# Designing an antibody Fv against an Actinobacillus UPF0033 domain-containing protein

The target, a UPF0033 domain-containing protein from Actinobacillus: MMEIRRLDFRGYMCPMPVLMAHRALKQLPPHTQILFRLNKQSDIRDFELLCDEMGLVLKEKRESEDEIQLVIVSLD

The starting Fv, numbered sequentially along each chain: VH: EVKLEESGGGLVQPGGSMKLSCAASGFTFSNYAMDWVRQSPEKGLEWVAEIFNKEKNYAIHYAESVKGRFTVSRDDSKSSVYLQMNSLRAEDTGIYYCSGMEFDYWGQGTLVTVSA VL: QVVLTQSPGIMSASPGEKVTITCSASSSLFFIYWFQQKPGTSPKLWIYSTSNLASGVPARFRGSGSGTSYSLTISRMEAEDAATYYCQQQEFTPLTFGGGTKLEIK

Predicted starting complex, target first:
């Protein structure tokens, strides 16, 4: 089972979440998933572009009344 | 309003078994991981177990101190999470909290006392 | 396992005093979370992602830190702030809490 790590970015406004995600994902150990919690004003497109640039998989996108959750997976 | 309510605690002898339940409301239960945390005077707050939602294949993690003895499960149709506790020891004594939405909300707790 | 060490274990403060509680991590973390607990109640999320106040938390509270060193600060102590504060990390399994800091009003 892949390790699931959590990073809660709900307190940050664009563009901080994607910049912080980039830093965290550069340090991603093999076989790790990161669950990002984002506020509803966050722009998911930034994360899609980041995943494309880094060769990572955006495995899950869920929008709810309270937050946005994204799961990004390393392919290593 | 988010609400979590634990039940099933009580007095049990060492080596015994007990099942705790946590009923959730006020949020979309099936979108979130659920966790059990216990509290004792000796150890403070101690994470016990977590179970993720269906999209994460109901992934489960346990604290080493309970692995092999405790089983966490969930029933999304009832918005409930459960903790089956077997081979109970005196050091398992404590208040057991259920937490939801990644620790944003906690129930009131249910007391488990393991005593001869 | 990431061990979180809180300091002090217990302290007292007079109304109006600045209070600082620390949380030290055995390995580098991205974020620390803080919970407040009053006697007879369950823990409440107080500060998330190191520096963000949870809903309803007074502005006199501040969270700060990075890497292995984190703190919770109350700029001016009030009687209602007397409680036990726990730090937590949610980044590495097993999830871990600090041992708690009991803050009393003088």
């Amino acid at each position: 089972m892949m390790e699931i790590r959590r990073l809660d970015f709900r307190g940050y406004m664009c563009p901080m979440p994607v910049l912080m995600a980039h830093r965290a994902l550069k340090q991603l150990p093999p076989h790790t998933q990161i669950l990002f919690r984002l506020n509803k004003q966050s722009d998911i497109r930034d994360f899609e572009l980041l995943c494309d640039e880094m060769g990572l998989v955006l495995k899950e996108k869920r929008e709810s009344e309270d937050e946005i959750q994204l799961v990004i997976v390393s392919l290593d | 309003e988010v609400k979590l309510e634990e039940s099933g605690g009580g007095l049990v002898q060492p080596g015994g078994s007990m099942k705790l339940s946590c009923a959730a409301s006020g949020f979309t239960f099936s979108n979130y991981a659920m966790d059990w945390v216990r509290q004792s005077p000796e150890k403070g707050l101690e994470w016990v177990a977590e179970i993720f939602n269906k999209e994460k294949n109901y992934a489960i993690h346990y604290a080493e101190s309970v692995k092999g003895r405790f089983t966490v499960s969930r029933d999304d149709s009832k918005s409930s999470v459960y903790l089956q506790m077997n081979s109970l020891r005196a050091e398992d004594t404590g208040i057991y909290y259920c937490s939801g939405m990644e620790f944003d909300y906690w129930g009131q707790g249910t007391l488990v006392t393991v005593s001869a | 396992q990431v061990v979180l060490t809180q300091s002090p274990g217990i302290m007292s403060a007079s109304p109006g005093e600045k209070v600082t509680i620390t949380c030290s991590a055995s390995s580098s973390l991205f974020f620390i979370y803080w919970f407040q607990q009053k006697p007879g109640t369950s823990p409440k999320l107080w500060i998330y992602s190191t520096s963000n106040l949870a809903s309803g938390v007074p502005a006199r509270f501040r969270g700060s830190g990075s890497g292995t060193s984190y703190s919770l600060t109350i700029s001016r102590m009030e009687a209602e702030d007397a409680a036990t504060y726990y730090c937590q990390q949610q980044e590495f399994t097993p999830l871990t809490f600090g041992g708690g800091t009991k803050l009393e009003i003088k």

All structures and binding effects here are computed predictions, not measurements.

## Around the target's L7–Y12 stretch and R37

Problem: Do light-chain F30I, S51Y and T93I together reduce predicted binding?

Solution: Yes, they reduce it. Light-chain F30 lies against target L7, F9, M20, R23 and A24, whereas isoleucine reaches only L7 and A24. Light-chain Y51 gains packing on target Y12, but I93 cannot hydrogen-bond to target E3. Poorer coverage of the greasy patch may contribute. The starting design remains the template.

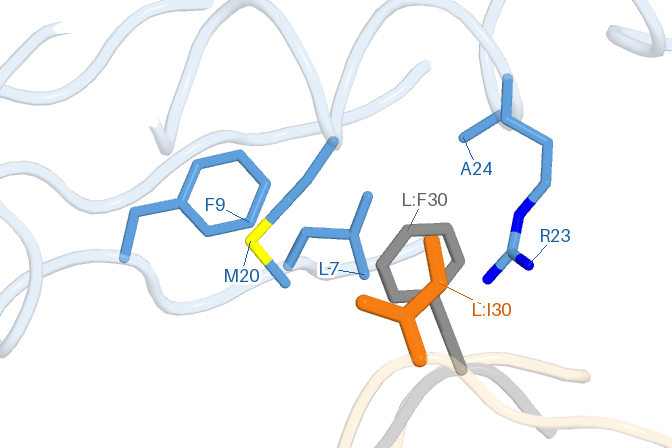
Light-chain F30I by target L7, F9, M20, R23 and A24, with the old side chain gray, the new one orange and target residues blue. These views use one predicted model apiece and draw its polar contacts as dashes; only those that persist from model to model count as bonds in the text.

Problem: Would the binder be expected to bind better or worse after heavy-chain M101E?

Solution: Worse. This CDR-H3 position keeps its backbone hydrogen bond to target R37, but now places a negative charge near target E67, probably causing repulsion.

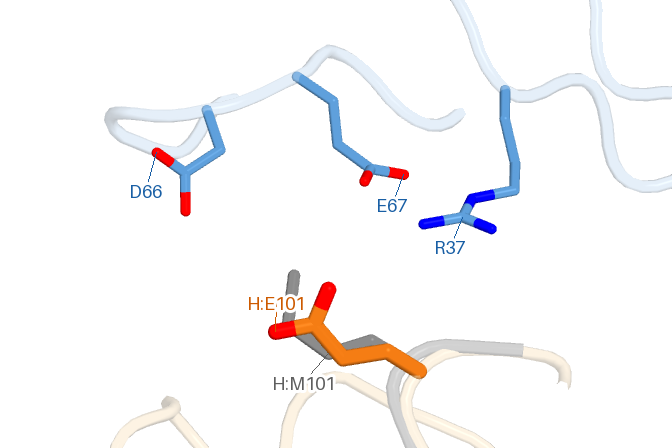
Heavy-chain M101E beside target R37, D66 and E67.

Problem: Does light-chain Y48E make the modelled association less stable?

Solution: Yes, much less stable. The framework tyrosine rests on target R10 and G11, and without it no reliable binding arrangement emerges. Glutamate might seem a natural partner for arginine, but the broad ring apparently matters more.

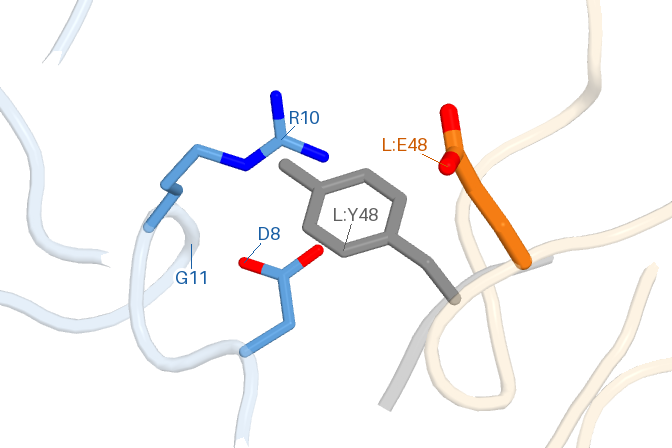
Light-chain Y48E near target D8, R10 and G11.

## The rim: CDR-L3, CDR-H1 and CDR-L2

Problem: Does light-chain T93Y push predicted affinity up or down?

Solution: Neither, it seems. Threonine's hydrogen bond to target E3 gives way to a backbone hydrogen bond and packing on the same residue, plausibly an even trade. The template keeps threonine.

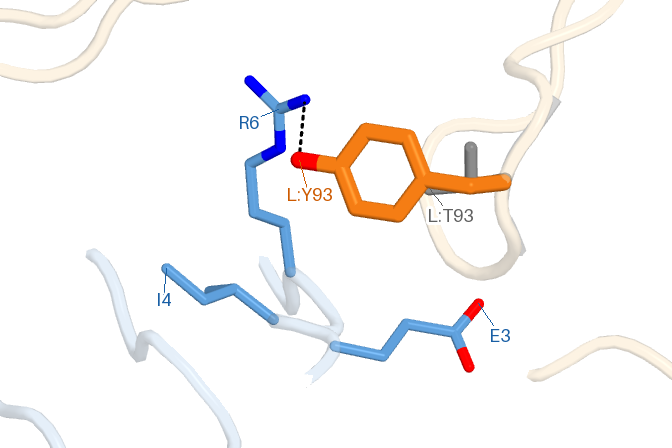
Light-chain T93Y near target E3, I4 and R6.

Problem: True or false: heavy-chain N31S with Y32W would cost some predicted binding.

Solution: True, binding is lost. In the template, heavy-chain N31 hydrogen-bonds to target R62, and Y32 leans on target E67. Serine may be too short or tryptophan too bulky, but the mutant's placement is too uncertain to tell.

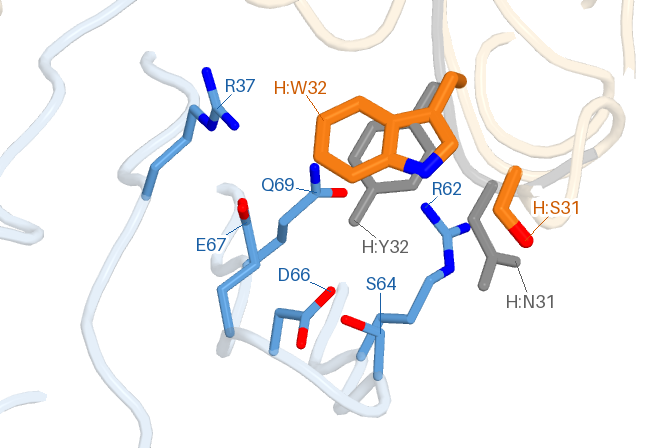
Heavy-chain N31S and Y32W with target R37, R62, S64, D66, E67 and Q69.

Problem: Characterise the predicted outcome of light-chain S49F, N52E and Q90D.

Solution: Severely impaired binding, with no dependable model of the complex. Originally, light-chain S49 hydrogen-bonds to target Y12 and the backbone of D8, N52 touches target G11, and Q90 grazes target R6. Phenylalanine may crowd that loop, though the added acids could also be responsible.

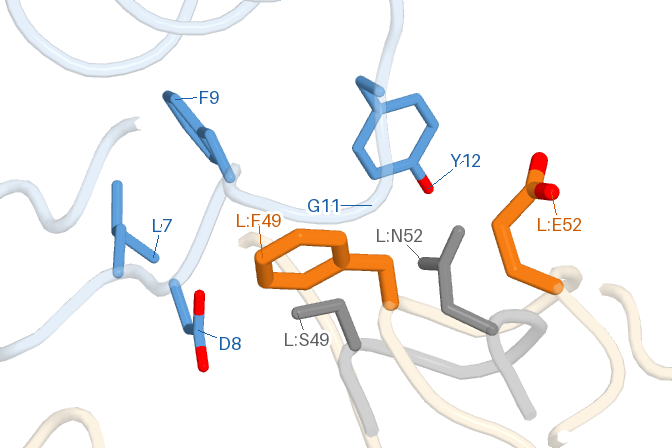
Light-chain S49F and N52E beside target L7, D8, F9, G11 and Y12.

Problem: Does light-chain S51L reduce predicted binding?

Solution: No, binding holds. Leucine packs against target Y12, which serine only brushes, but this extra contact brings no evident benefit. The template is unchanged.

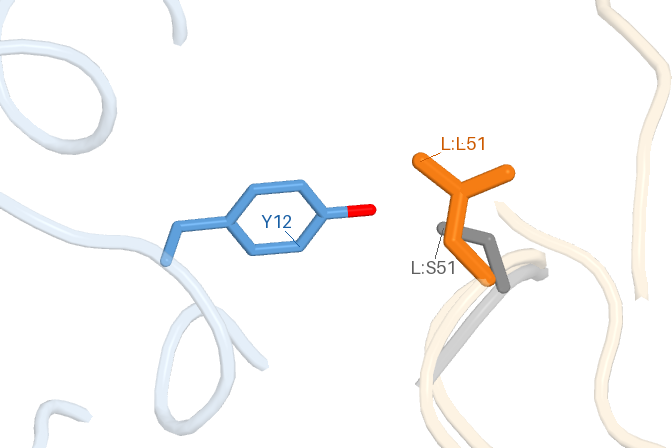
Light-chain S51L next to target Y12.

## The target's sheet and the residues around R6

Problem: Would heavy-chain K56L with light-chain F31M give better or worse predicted binding?

Solution: Better. Heavy-chain K56 touches target I4 and L35 and forms a salt bridge with E60. Leucine gives up the bridge and settles on target I4 and V71, a nonpolar surface that plausibly suits it. Light-chain M31 retains target L7, D8 and F9 but loses Y12. Neither mutation can be credited alone, and both enter the template.

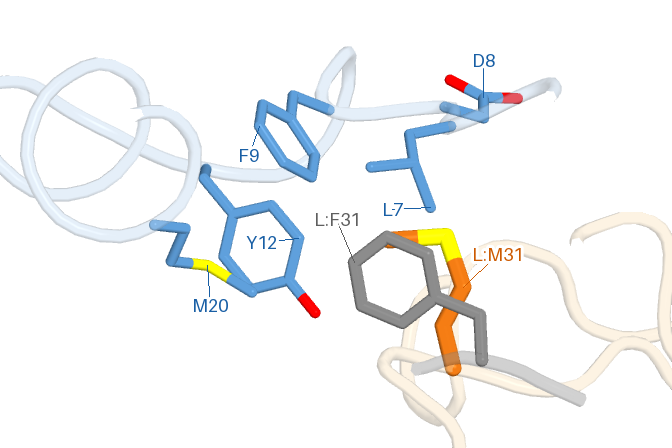
Light-chain F31M with target L7, D8, F9, Y12 and M20.

Problem: Do heavy-chain Y32L, F52S and D104G make the modelled association less stable?

Solution: Yes, far less stable, and no convincing complex is found. The mutant removes the rings lying on target E67 (heavy-chain Y32) and on target I4 and R6 (heavy-chain F52). It also deletes the salt bridges from heavy-chain D104 to target R10 and R37. Any of these losses could matter.

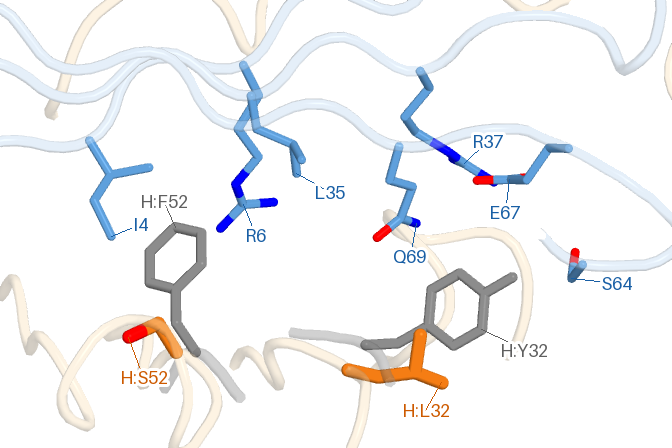
Heavy-chain Y32L and F52S with target I4, R6, L35, R37, S64, E67 and Q69.

Problem: In your opinion, does light-chain L95R move predicted affinity up or down?

Solution: Up. Leucine hardly reaches target R6, while arginine lies along it and hydrogen-bonds to the backbone of target I4. Light-chain E91 also gains a backbone-to-backbone hydrogen bond with R6. The neighboring positive charges may be tolerable because heavy-chain D35, E50 and E102 offer compensating acids. Light-chain R95 joins the template.

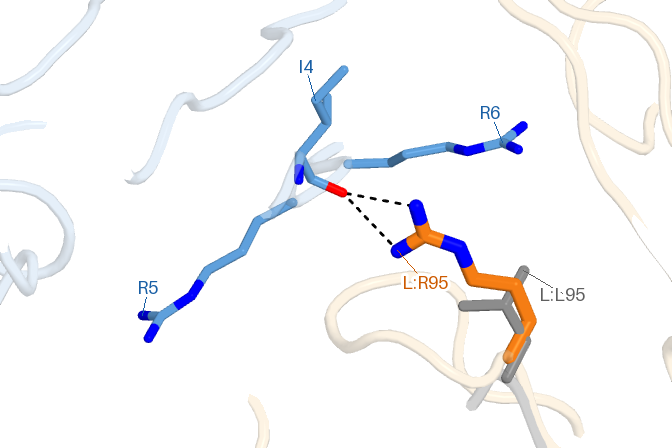
Light-chain L95R beside target I4, R5 and R6.

Problem: True or false: heavy-chain F52L with light-chain Y48F would sacrifice some predicted binding.

Solution: True, binding drops. Heavy-chain L52 keeps target I4 but loses R6, and the backbone bond between light-chain E91 and R6 disappears. Light-chain F48 still rests on target R10. This points toward the missing heavy-chain ring, although the lost hydroxyl may count too.

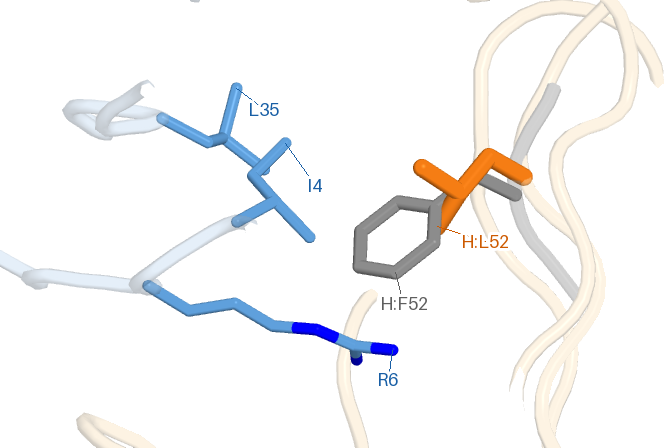
Heavy-chain F52L with target I4, R6 and L35.

Problem: Characterise the predicted outcome of heavy-chain F52L and L56F with light-chain Y33M.

Solution: Greatly impaired binding. Heavy-chain L52 again loses target R6. Heavy-chain F56 adds target Q33 to I4 and V71, and light-chain M33 still touches target D8. Heavy-chain N31 and Y32 lose hydrogen bonds to target Q69 and S64, respectively, suggesting a disturbed fit.

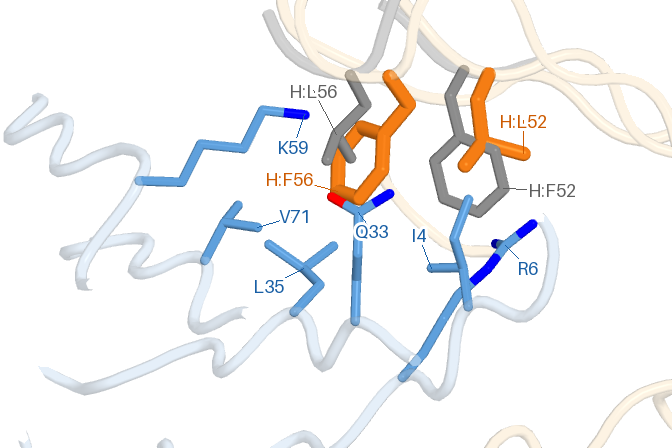
Heavy-chain F52L and L56F with target I4, R6, Q33, L35, K59 and V71.

Problem: Does heavy-chain F27H with light-chain Y33L and R95Y reduce predicted binding?

Solution: Yes, sharply. Light-chain Y95 hydrogen-bonds to target R6 but gives up the I4 backbone, and L33 scarcely reaches target D8, where tyrosine packs. Heavy-chain position 27 loses only a glancing contact with target E65. The light-chain losses offer a possible explanation.

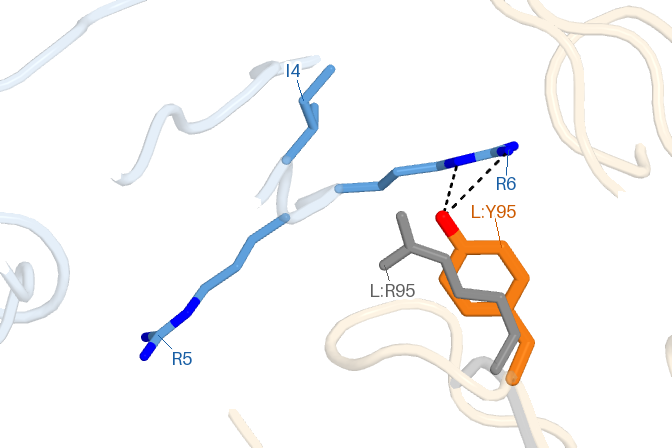
Light-chain R95Y beside target I4, R5 and R6.

## The hydrophobic patch and its charged neighbors

Problem: Would light-chain F30W, Y48D and S49R make predicted binding better or worse?

Solution: Much worse. Light-chain W30 adds target F9 to its contacts, D48 forms a salt bridge with target R10, and R49 forms one with target D8. However, D48 also sits near D8, and R49 near R10. These repulsions, with the loss of tyrosine's packing and serine's hydrogen bond, may outweigh the bridges.

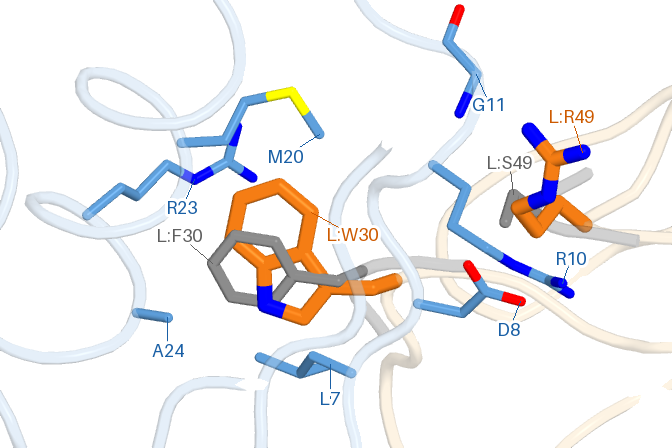
Light-chain F30W and S49R with target L7, D8, R10, G11, M20, R23 and A24.

Problem: Does heavy-chain E55D with light-chain F30M and M31F make the modelled association less stable?

Solution: No, it becomes more stable. Heavy-chain D55 keeps the salt bridge to target R62, despite lying near E60. Light-chain M30 trades target R23 for F9, and the restored F31 trades target D8 for Y12 and M20. Heavy-chain F52 and L56 now both reach target L35. Closer nonpolar packing is a plausible cause, and all three mutations are kept.

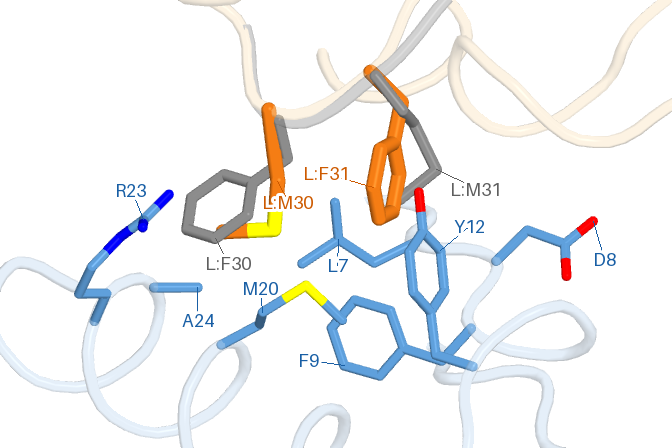
Light-chain F30M and M31F with target L7, D8, F9, Y12, M20, R23 and A24.

## What this target wants

The best design carries heavy-chain E55D and K56L with light-chain F30M and L95R. Its interface is confidently modelled, and it is predicted to bind far better than the start.

Its sequence: VH: EVKLEESGGGLVQPGGSMKLSCAASGFTFSNYAMDWVRQSPEKGLEWVAEIFNKDLNYAIHYAESVKGRFTVSRDDSKSSVYLQMNSLRAEDTGIYYCSGMEFDYWGQGTLVTVSA VL: QVVLTQSPGIMSASPGEKVTITCSASSSLMFIYWFQQKPGTSPKLWIYSTSNLASGVPARFRGSGSGTSYSLTISRMEAEDAATYYCQQQEFTPRTFGGGTKLEIK

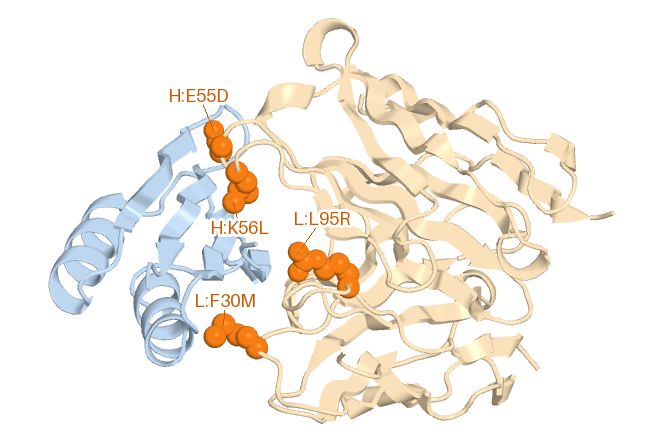
The final complex, with the target pale blue, the binder pale orange and side chains that differ from the start as orange spheres.

The predictions favor acids facing the target's arginines: heavy-chain D35, E50 and E102 at R6, D55 at R62, and D104 at R10 and R37. They also favor nonpolar cover, with heavy-chain F52 and L56 over target I4, L35 and V71, and light-chain M30 and F31 over target L7, F9 and M20.

The clearest single-mutation lessons are to keep the ring of light-chain Y48 against target R10 and to let light-chain R95 reach the target's I4 backbone. Evidence from combined mutations also supports retaining heavy-chain N31 and Y32 and light-chain Y33 and S49.

The models disfavor an acid at light-chain 48 or heavy-chain 101, and every mutant that shrinks heavy-chain F52 fares worse. Extra bulk alone at light-chain 51 or 93 offers no predicted gain.